The target was a P-II family nitrogen regulator from a Mollicutes bacterium.

Target sequence: MNNSKEYDLIVVIVKNGISEKVVKVAREVGASGSTVIKGRGSSVHETAKILGMPIEPEKEIILMVVEKKDADNVLKEIVDKAELNKSGVGIGFVLDVEKVVGMNCDKYED

Starting antibody Fv, numbered sequentially along each chain: VH: QVQLQESGPGLVEPSGTLSLTCAVSGGSISPGYFWTWVRQTPGTGLEWIGEILSSGLTNYNPSLKSRVTISVDKSKNQFSLKLSSVIAADTAAYYCARRHAKTGKIGYWGQGTLVTVSS VL: DIQMTQSPSSLSASVGDRVSITCRASQNIYDDLNWYQQKPGKAPKLLINAASNLQSGVPSRVSGSGSGTDFTLTISSLQSEDFATYYCQQYYSYPLTFGQGTKVEIK

Predicted complex (target, then binder):
């Protein structure tokens, strides 16, 4: 099967209440879908920070599988609109997806 | 139906700034699309200059990046191109267009405007 | 940058002929390829998206095929309105790039 386009996984970890904005922004730049996971951080005294951000009682983690060509656009928009470059808001990073299945969507959408 | 129309001076002096505006009608400058500039010469053919989202995010052709600025004004429903320090090789027909972010389609184009760089 | 190379640069054909234009990418672009038609003094018109997806209002005699690096635009029975210049364009990676064009002329 030759569905071998390259994909990235974008991970955004933000304080509770911001994930809806992140998802909306991602759709506007061509991301098809996302998964939001609710979580809870531990205090800065115990784990200090996760990926450079302060531990908060409630967190949201947004996972987005995107075509590699779109990943930079998606991340840049999220950083700007969700203000991830400001202290204490959250963190985002991008991972290569070595293998993917189930990504046969929206190819001909107008 | 979305329509795009370029406007701006057709003659620019060397080392000056090429400045064009694209007016969008029949629709709005909205999320989900890149608002795009493309130029064309017999020598270089079609060349993608760059694009902008309604949010202000830009992508530029690296060959022009140091000289190009694309901006958007949602209140006027317009986006614009500035190309600084122009030379004779910048003489071209300039098109604005709309590119669908998800599908990559460039389905709507302006009629094009010729800009000549000449003293 | 991904270079797009079309062949032939020009061709002469008669109404009713089957014509094919090829486009080769310098690297794998999967099916992230558009085809455009351009007539003198006018903007390009999108014919095909995603290598094979025919756009609304484009006659069924126009078709696209291929994936990876080699792509073909075919007009099965050339009509007088098909005399134009045709361009391929990749959108797999930035910068977006076009082929140099293929001029289809009446014989």
């Amino acid at each position: 099967m030759n569905n071998s386009k390259e994909y990235d996984l974008i991970v955004v970890i933000v304080k509770n209440g911001i994930s809806e904005k992140v998802v909306k922004v991602a759709r506007e730049v061509g991301a098809s879908g996302s998964t939001v996971i609710k979580g809870r951080g531990s205090s800065v005294h115990e784990t200090a920070k996760i990926l450079g951000m302060p531990i908060e009682p409630e967190k949201e983690i947004i996972l987005m599988v995107v075509e590699k060509k779109d990943a930079d656009n998606v991340l840049k928009e999220i950083v700007d609109k969700a203000e991830l470059n400001k202290s204490g808001v959250g963190i985002g990073f991008v991972l290569d997806v070595e293998k993917v299945v189930g990504m046969n969507c929206d190819k001909y959408e107008d | 139906q979305v329509q795009l129309q370029e406007s701006g001076p057709g003659l620019v002096e060397p080392s000056g700034t090429l400045s064009l505006t694209c007016a969008v009608s029949g629709g709005s400058i909205s999320p989900g699309y890149f608002w795009t500039w493309v130029r064309q010469t017999p020598g270089t053919g079609l060349e993608w200059i760059g694009e902008i989202l309604s949010s202000g995010l830009t992508n530029y052709n690296p060959s022009l990046k140091s000289r190009v600025t694309i901006s958007v004004d949602k209140s006027k429903n317009q986006f614009s191109l500035k190309l600084s320090s122009v030379i004779a090789a910048d003489t071209a027909a300039y098109y604005c267009a709309r590119r669908h972010a998800k599908t990559g389609k460039i389905g709507y184009w302006g009629q094009g405007t010729l800009v000549t760089v000449s003293s | 940058d991904i270079q797009m190379t079309q062949s032939p640069s020009s061709l002469s054909a008669s109404v009713g002929d089957r014509v094919s234009i090829t486009c080769r990418a310098s690297q794998n672009i999967y099916d992230d390829l558009n085809w455009y038609q351009q007539k003198p003094g006018k903007a390009p018109k999108l014919l095909i998206n995603a290598a094979s997806n025919l756009q609304s209002g484009v006659p069924s005699r126009v078709s696209g095929s291929g994936s990876g690096t080699d792509f073909t635009l075919t007009i099965s029975s050339l009509q007088s309105e098909d005399f134009a210049t045709y361009y391929c364009q990749q959108y797999y990676s930035y910068p977006l790039t076009f082929g140099q064009g293929t001029k289809v002329e009446i014989k």

Nothing was measured in a lab: every structure and every outcome described here was a computational prediction.

The first variant carried light S52F, in CDR-L2, where the serine only grazed Tyr108 in a loop near the target's C-terminus. The predicted grip on the target stayed about as it was, so the starting design remained the parent, the best design so far and the base for the next substitution. The phenylalanine did pack against Tyr108, but heavy His100 lost its contact with target Asp110, and heavy Thr103 its contact with Glu109. A gain on one part of this loop may have been offset by losses further along it.

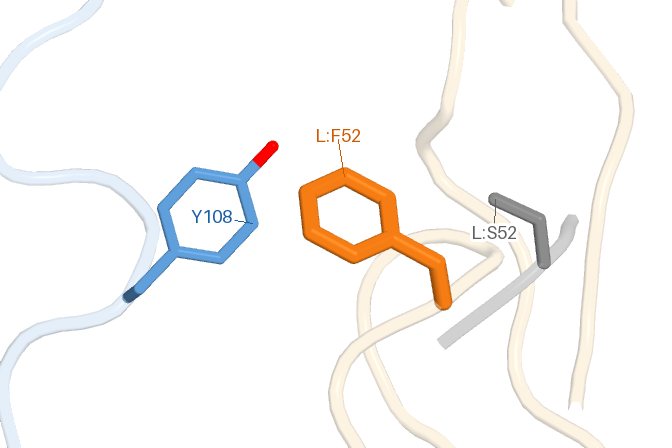
Light S52F beside target Tyr108, with the old side chain in gray, the new one in orange and the target's residues in blue. Throughout, dashed lines are the polar contacts of just the one model drawn; the description keeps to bonds found in a majority of the models.

Heavy P31L replaced a CDR-H1 proline that rested against Glu28, on a target helix. I'd call this a loser for predicted binding, and the parent was kept. The variant could not be placed on the target with confidence, so its contacts were unknown. Leucine reaches further than proline and no longer restrains the backbone, and its greasy side chain may have fitted poorly beside the acidic Glu28.

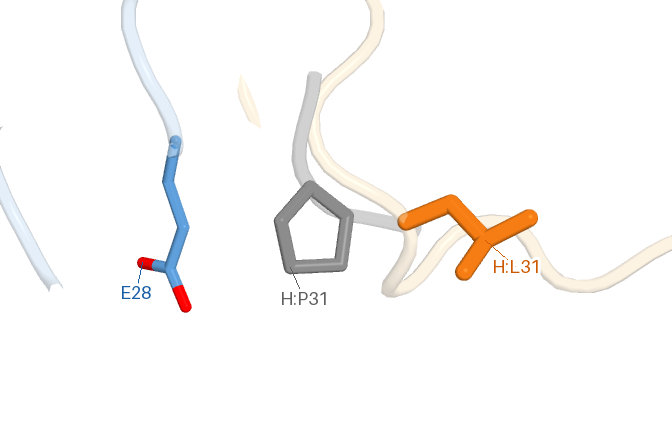
Heavy P31L laid onto the parent's pose, next to target Glu28.

Heavy S55Q lengthened a CDR-H2 side chain that had hydrogen-bonded to Glu77, on another target helix. The calculation suggested far poorer binding, and the substitution was dropped. No reliable pose emerged. Glutamine can also donate a hydrogen bond, but its amide lies further from the backbone than serine's hydroxyl. The likely lesson was that a donor had to be the right length to meet Glu77.

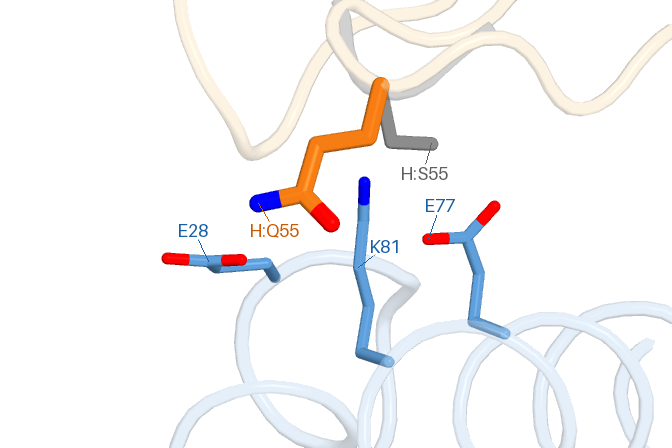
Heavy S55Q laid onto the parent's pose, with target Glu28, Glu77 and Lys81.

Heavy G32E put a side chain on a CDR-H1 glycine whose backbone was hydrogen-bonded to the backbone of target Glu28. The modelled grip was greatly loosened, and the parent stood. With no dependable complex to inspect, the cause had to be inferred. A bond between two backbones needs a close approach, which glycine readily allows. Glutamate would have added both bulk and a negative charge near an acidic target residue.

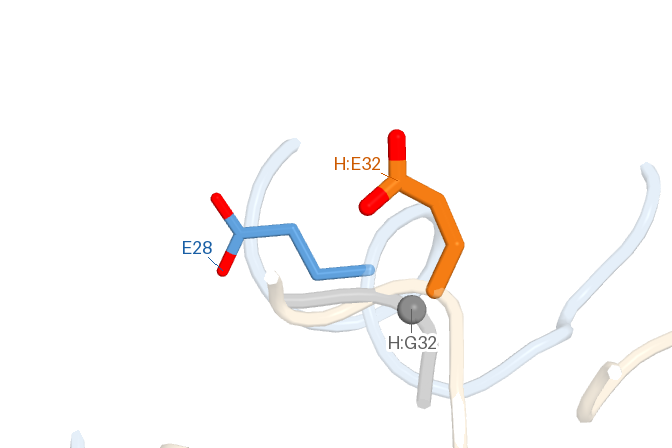
Heavy G32E and target Glu28.

Heavy P31G returned to the proline that leaned on target Glu28 and removed its side chain. I'd count it a winner for predicted binding, and it became the parent. The glycine hardly reached Glu28, but contacts shifted elsewhere. Heavy Tyr33 gained a hydrogen bond to the backbone of target Asp110, heavy His100 packed against Glu109, and heavy Lys102 against Ser32. Light Asp31 gave up its salt bridge to target Lys107, and light Ala50 its contact with Tyr108. Taken with the leucine result, this suggested that a small, flexible residue here let the heavy-chain loops settle better against the target.

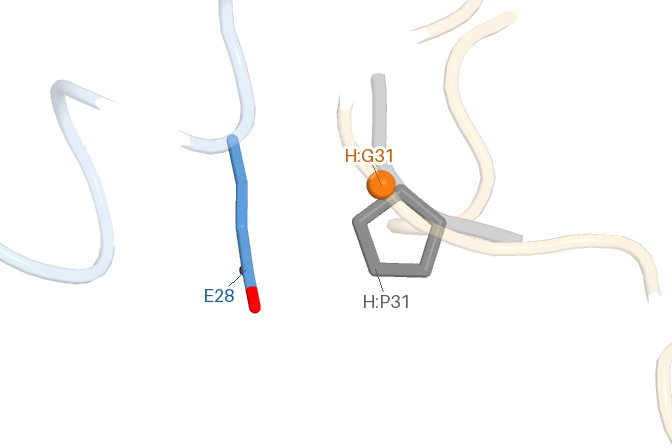
Heavy P31G and target Glu28.

Light N28Q extended a CDR-L1 asparagine that brushed Asn3, near the target's N-terminus. The prediction pointed to essentially unchanged binding, so the P31G parent was retained. The glutamine made no lasting contact with the target, and light Asn53 no longer packed against target Lys107. Position 28 apparently lay at the rim of the interface, where one amide served about as well as another.

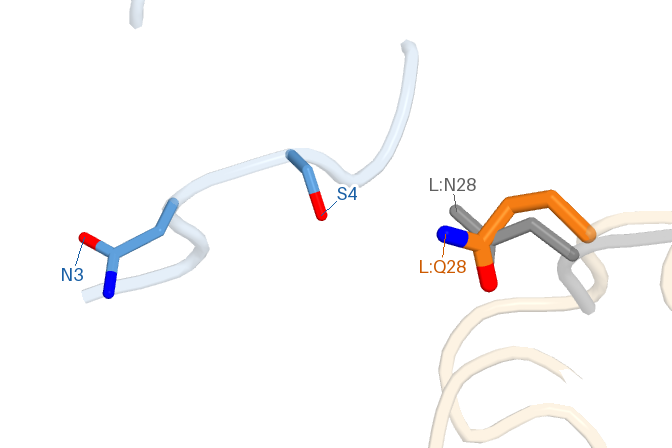
Light N28Q with target Asn3 and Ser4.

Heavy K102N altered a CDR-H3 lysine that, in the parent, lay against target Gly30, Ser32 and Asp106 and formed a salt bridge with Asp106. The computed hold on the target was much weakened, and the lysine stayed. The variant had no trustworthy pose. Lysine offers a long hydrocarbon stem for packing and a positive tip for pairing with acids, whereas asparagine is short and neutral. Either loss could have mattered, and this substitution could not separate them.

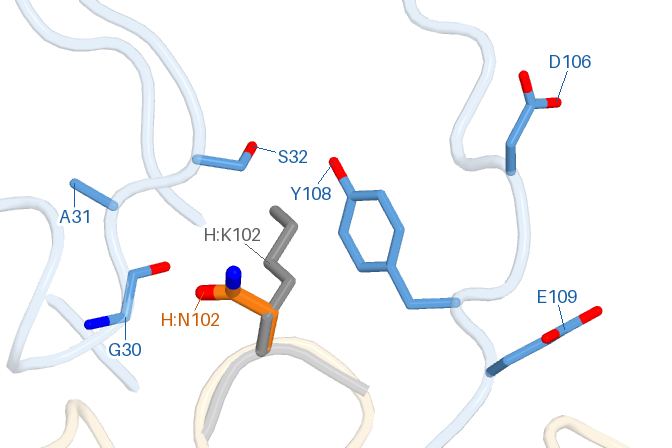
Heavy K102N among target Gly30, Ala31, Ser32, Asp106, Tyr108 and Glu109.

Light Y30S removed a CDR-L1 aromatic ring that covered target Asn3, Ser4 and Lys5, where the tyrosine also hydrogen-bonded to the backbone of Ser4. I'd call it neutral for expected binding, and it was not carried forward. The serine still touched Lys5 and found a hydrogen bond to the backbone of Asn3, while light Asp32 lost a salt bridge to target Lys69. The ring therefore seemed dispensable, perhaps because a smaller hydroxyl-bearing residue could still engage the target's backbone.

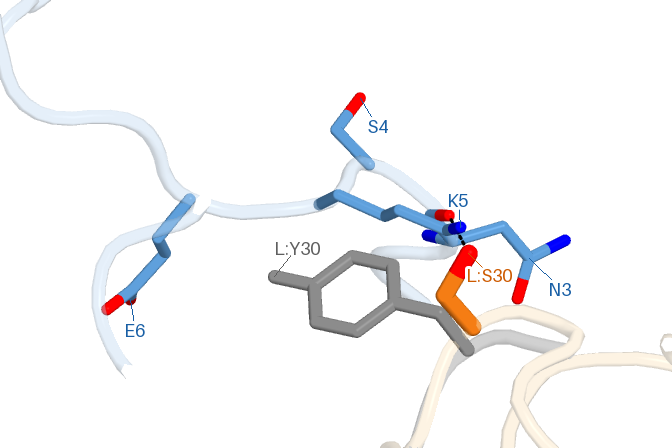
Light Y30S beside target Asn3, Ser4, Lys5 and Glu6.

Heavy F34L changed a CDR-H1 phenylalanine that made only glancing contact with target Val29 and Asn73. The modelling indicated far weaker binding, and the parent was unchanged. No convincing pose was found, and such faint contacts did not explain so large an effect. The ring may have supported the shape of the antibody's own loops in a way that the smaller, branched leucine could not.

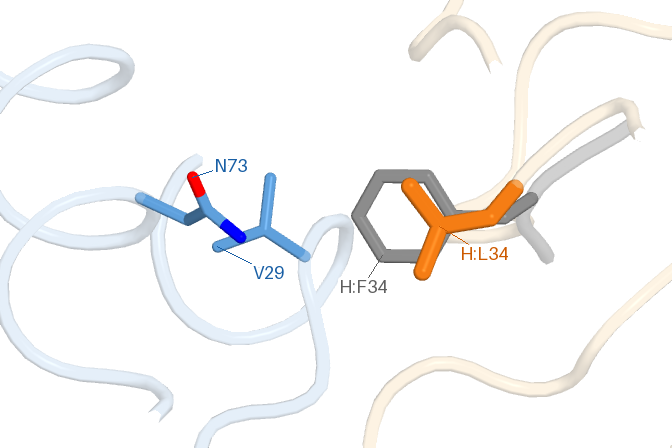
Heavy F34L with target Val29 and Asn73.

Light Y30M revisited the tyrosine that lay along target Asn3 to Lys5 and bonded to the backbone of Ser4. The predicted grip was loosened severely, and the tyrosine was kept. The complex was too uncertain to give contacts. Since serine had been tolerated, loss of the ring alone was an unlikely cause. Tyrosine and serine share a hydroxyl that methionine lacks, so this polar stretch of the target may have preferred a residue able to donate a hydrogen bond.

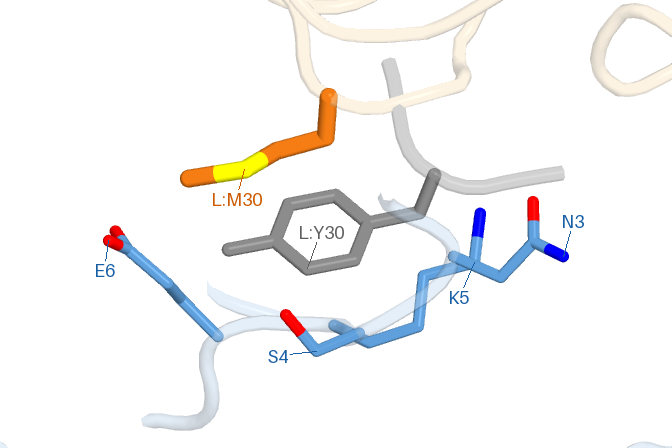
Light Y30M beside target Asn3, Ser4, Lys5 and Glu6.

Heavy L57F enlarged a CDR-H2 leucine that nestled against Asn73, Lys76 and Glu77 on the face of a target helix. I'd rate it a major loser for modelled binding, and it was discarded. The variant did not settle into a credible pose. Although those target residues are polar, their carbon stems can cradle a hydrophobic side chain. A broad, rigid ring probably fitted that surface less well than leucine did.

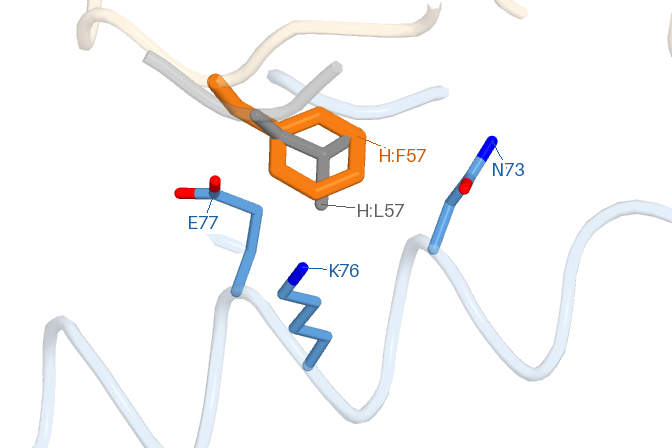
Heavy L57F with target Asn73, Lys76 and Glu77.

Heavy G104S added a small side chain to a CDR-H3 glycine that had no persistent contact with the target. The calculation suggested better binding, and this variant, now carrying P31G and G104S, became the parent. The serine made no steady contact either. Elsewhere, light Tyr92 gained a hydrogen bond to target Glu6, and light Asp32 lost its salt bridge to Lys69. The benefit was presumably indirect: serine restricts a backbone more than glycine does and may have steadied CDR-H3, though the contacts did not establish this.

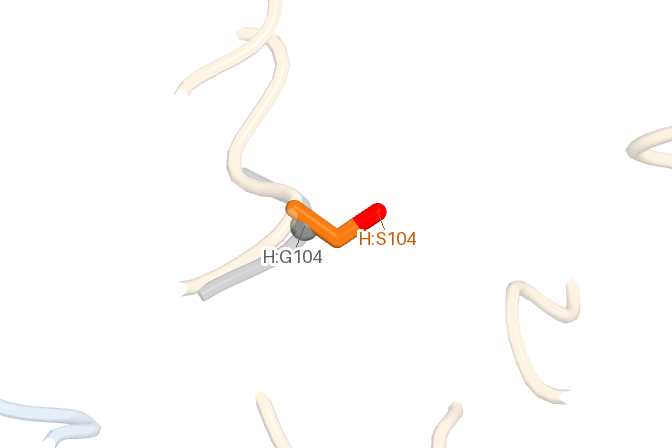
Heavy G104S, with no target residue near enough to be drawn.

Light D31E lengthened a CDR-L1 aspartate that formed a salt bridge with target Lys5. The expected grip remained much the same, and the parent was retained. The glutamate kept the charge but held no regular contact with the target. This salt bridge evidently contributed little, as is often the case for exposed ion pairs that compete with water.

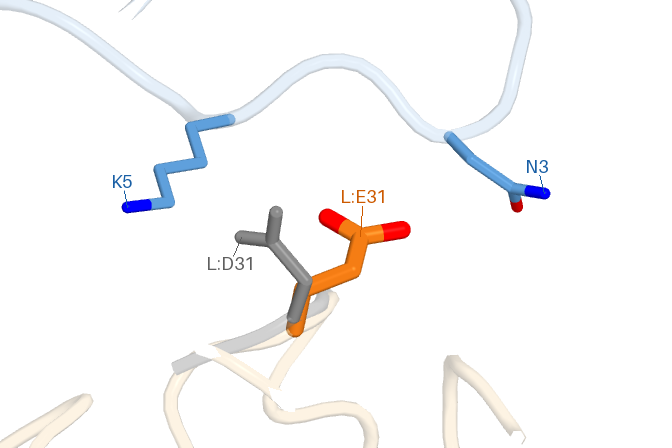
Light D31E with target Asn3 and Lys5.

Heavy L57R put a positive charge in place of the leucine seated on target Asn73, Lys76 and Glu77. I'd call it a loser by a wide margin for predicted binding, so the leucine stayed. The arginine formed a salt bridge with Glu77 and still touched Lys76, but it no longer packed against Asn73. Heavy Leu53 also lost its contact with Glu77, and light Tyr92 its hydrogen bond to Glu6. Together with the phenylalanine result, this implied that the helix favored a compact aliphatic fit, and that a new salt bridge could not make up for disturbing it.

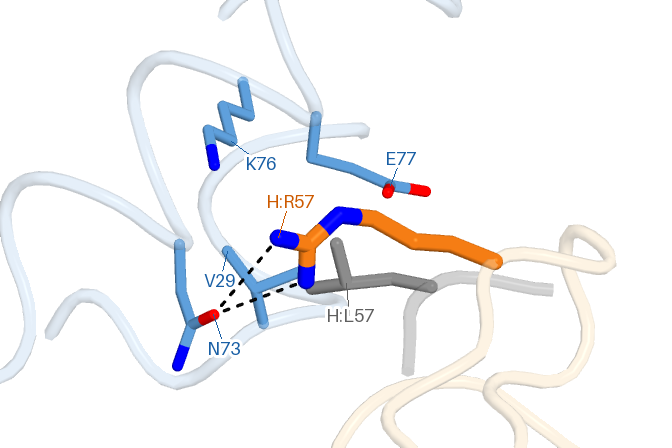
Heavy L57R with target Val29, Asn73, Lys76 and Glu77.

Light Y91I replaced a CDR-L3 tyrosine that only skimmed target Lys69. The prediction pointed to improved binding, and the variant became the parent. Residue 91 now hydrogen-bonded to Lys69 through its backbone. Light Asn49, in the framework, gained a hydrogen bond to the backbone of target Lys107, while light Tyr30 lost its bond to Ser4, which was thus not essential. Isoleucine's side chain cannot form hydrogen bonds, so the smaller residue probably helped by making room for Lys69 to reach the main chain.

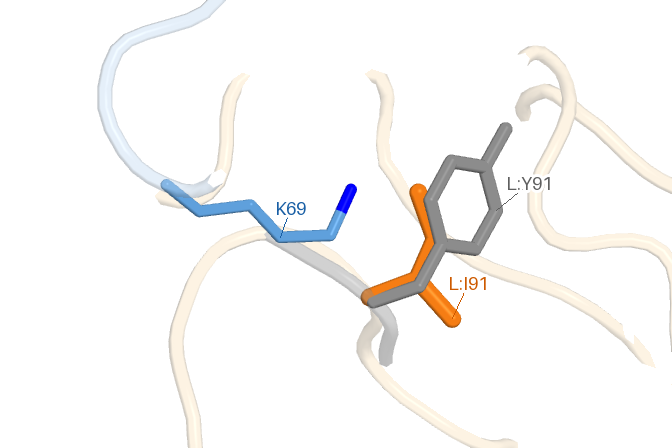
Light Y91I and target Lys69.

The best design overall combined heavy P31G, heavy G104S and light Y91I. It was predicted to bind far better than the starting design, although its modelled interface was only moderately confident.

Final sequence: VH: QVQLQESGPGLVEPSGTLSLTCAVSGGSISGGYFWTWVRQTPGTGLEWIGEILSSGLTNYNPSLKSRVTISVDKSKNQFSLKLSSVIAADTAAYYCARRHAKTSKIGYWGQGTLVTVSS VL: DIQMTQSPSSLSASVGDRVSITCRASQNIYDDLNWYQQKPGKAPKLLINAASNLQSGVPSRVSGSGSGTDFTLTISSLQSEDFATYYCQQIYSYPLTFGQGTKVEIK

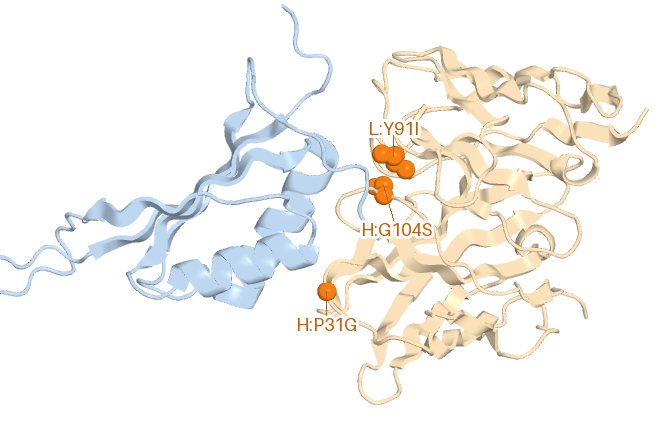
The whole final complex, with the target in pale blue, the binder in pale orange and the side chains that differ from the start as orange spheres.

The predictions favored a binder that fitted closely against the target's helices and brought positive charge to its acidic C-terminal loop. On the helices, that meant glycine at heavy 32 for the backbone bond to Glu28, a short hydrogen-bond donor at heavy 55 for Glu77, and leucine at heavy 57 against Asn73, Lys76 and Glu77, with phenylalanine retained at heavy 34. For the loop, it meant a long, basic side chain at heavy 102, which paired with Asp106 or Glu109 depending on the model. Heavy Lys105 with Asp110, and heavy Asn59 and light Tyr94 with Asn73, also contributed contacts but were never varied. Near the target's N-terminus, light 30 did best with a hydroxyl-bearing residue, while light 28 and 31 tolerated conservative changes.

The predicted gains came from residues that seemed to adjust how the loops sat: glycine at heavy 31, serine at heavy 104 and isoleucine at light 91. The models argued against larger side chains at heavy 31, 32, 55 and 57, against replacing heavy Lys102 with a short neutral residue, and against methionine at light 30. They also cautioned against judging a substitution by its own new contact, since neither added packing on Tyr108 nor a salt bridge to Glu77 improved predicted binding.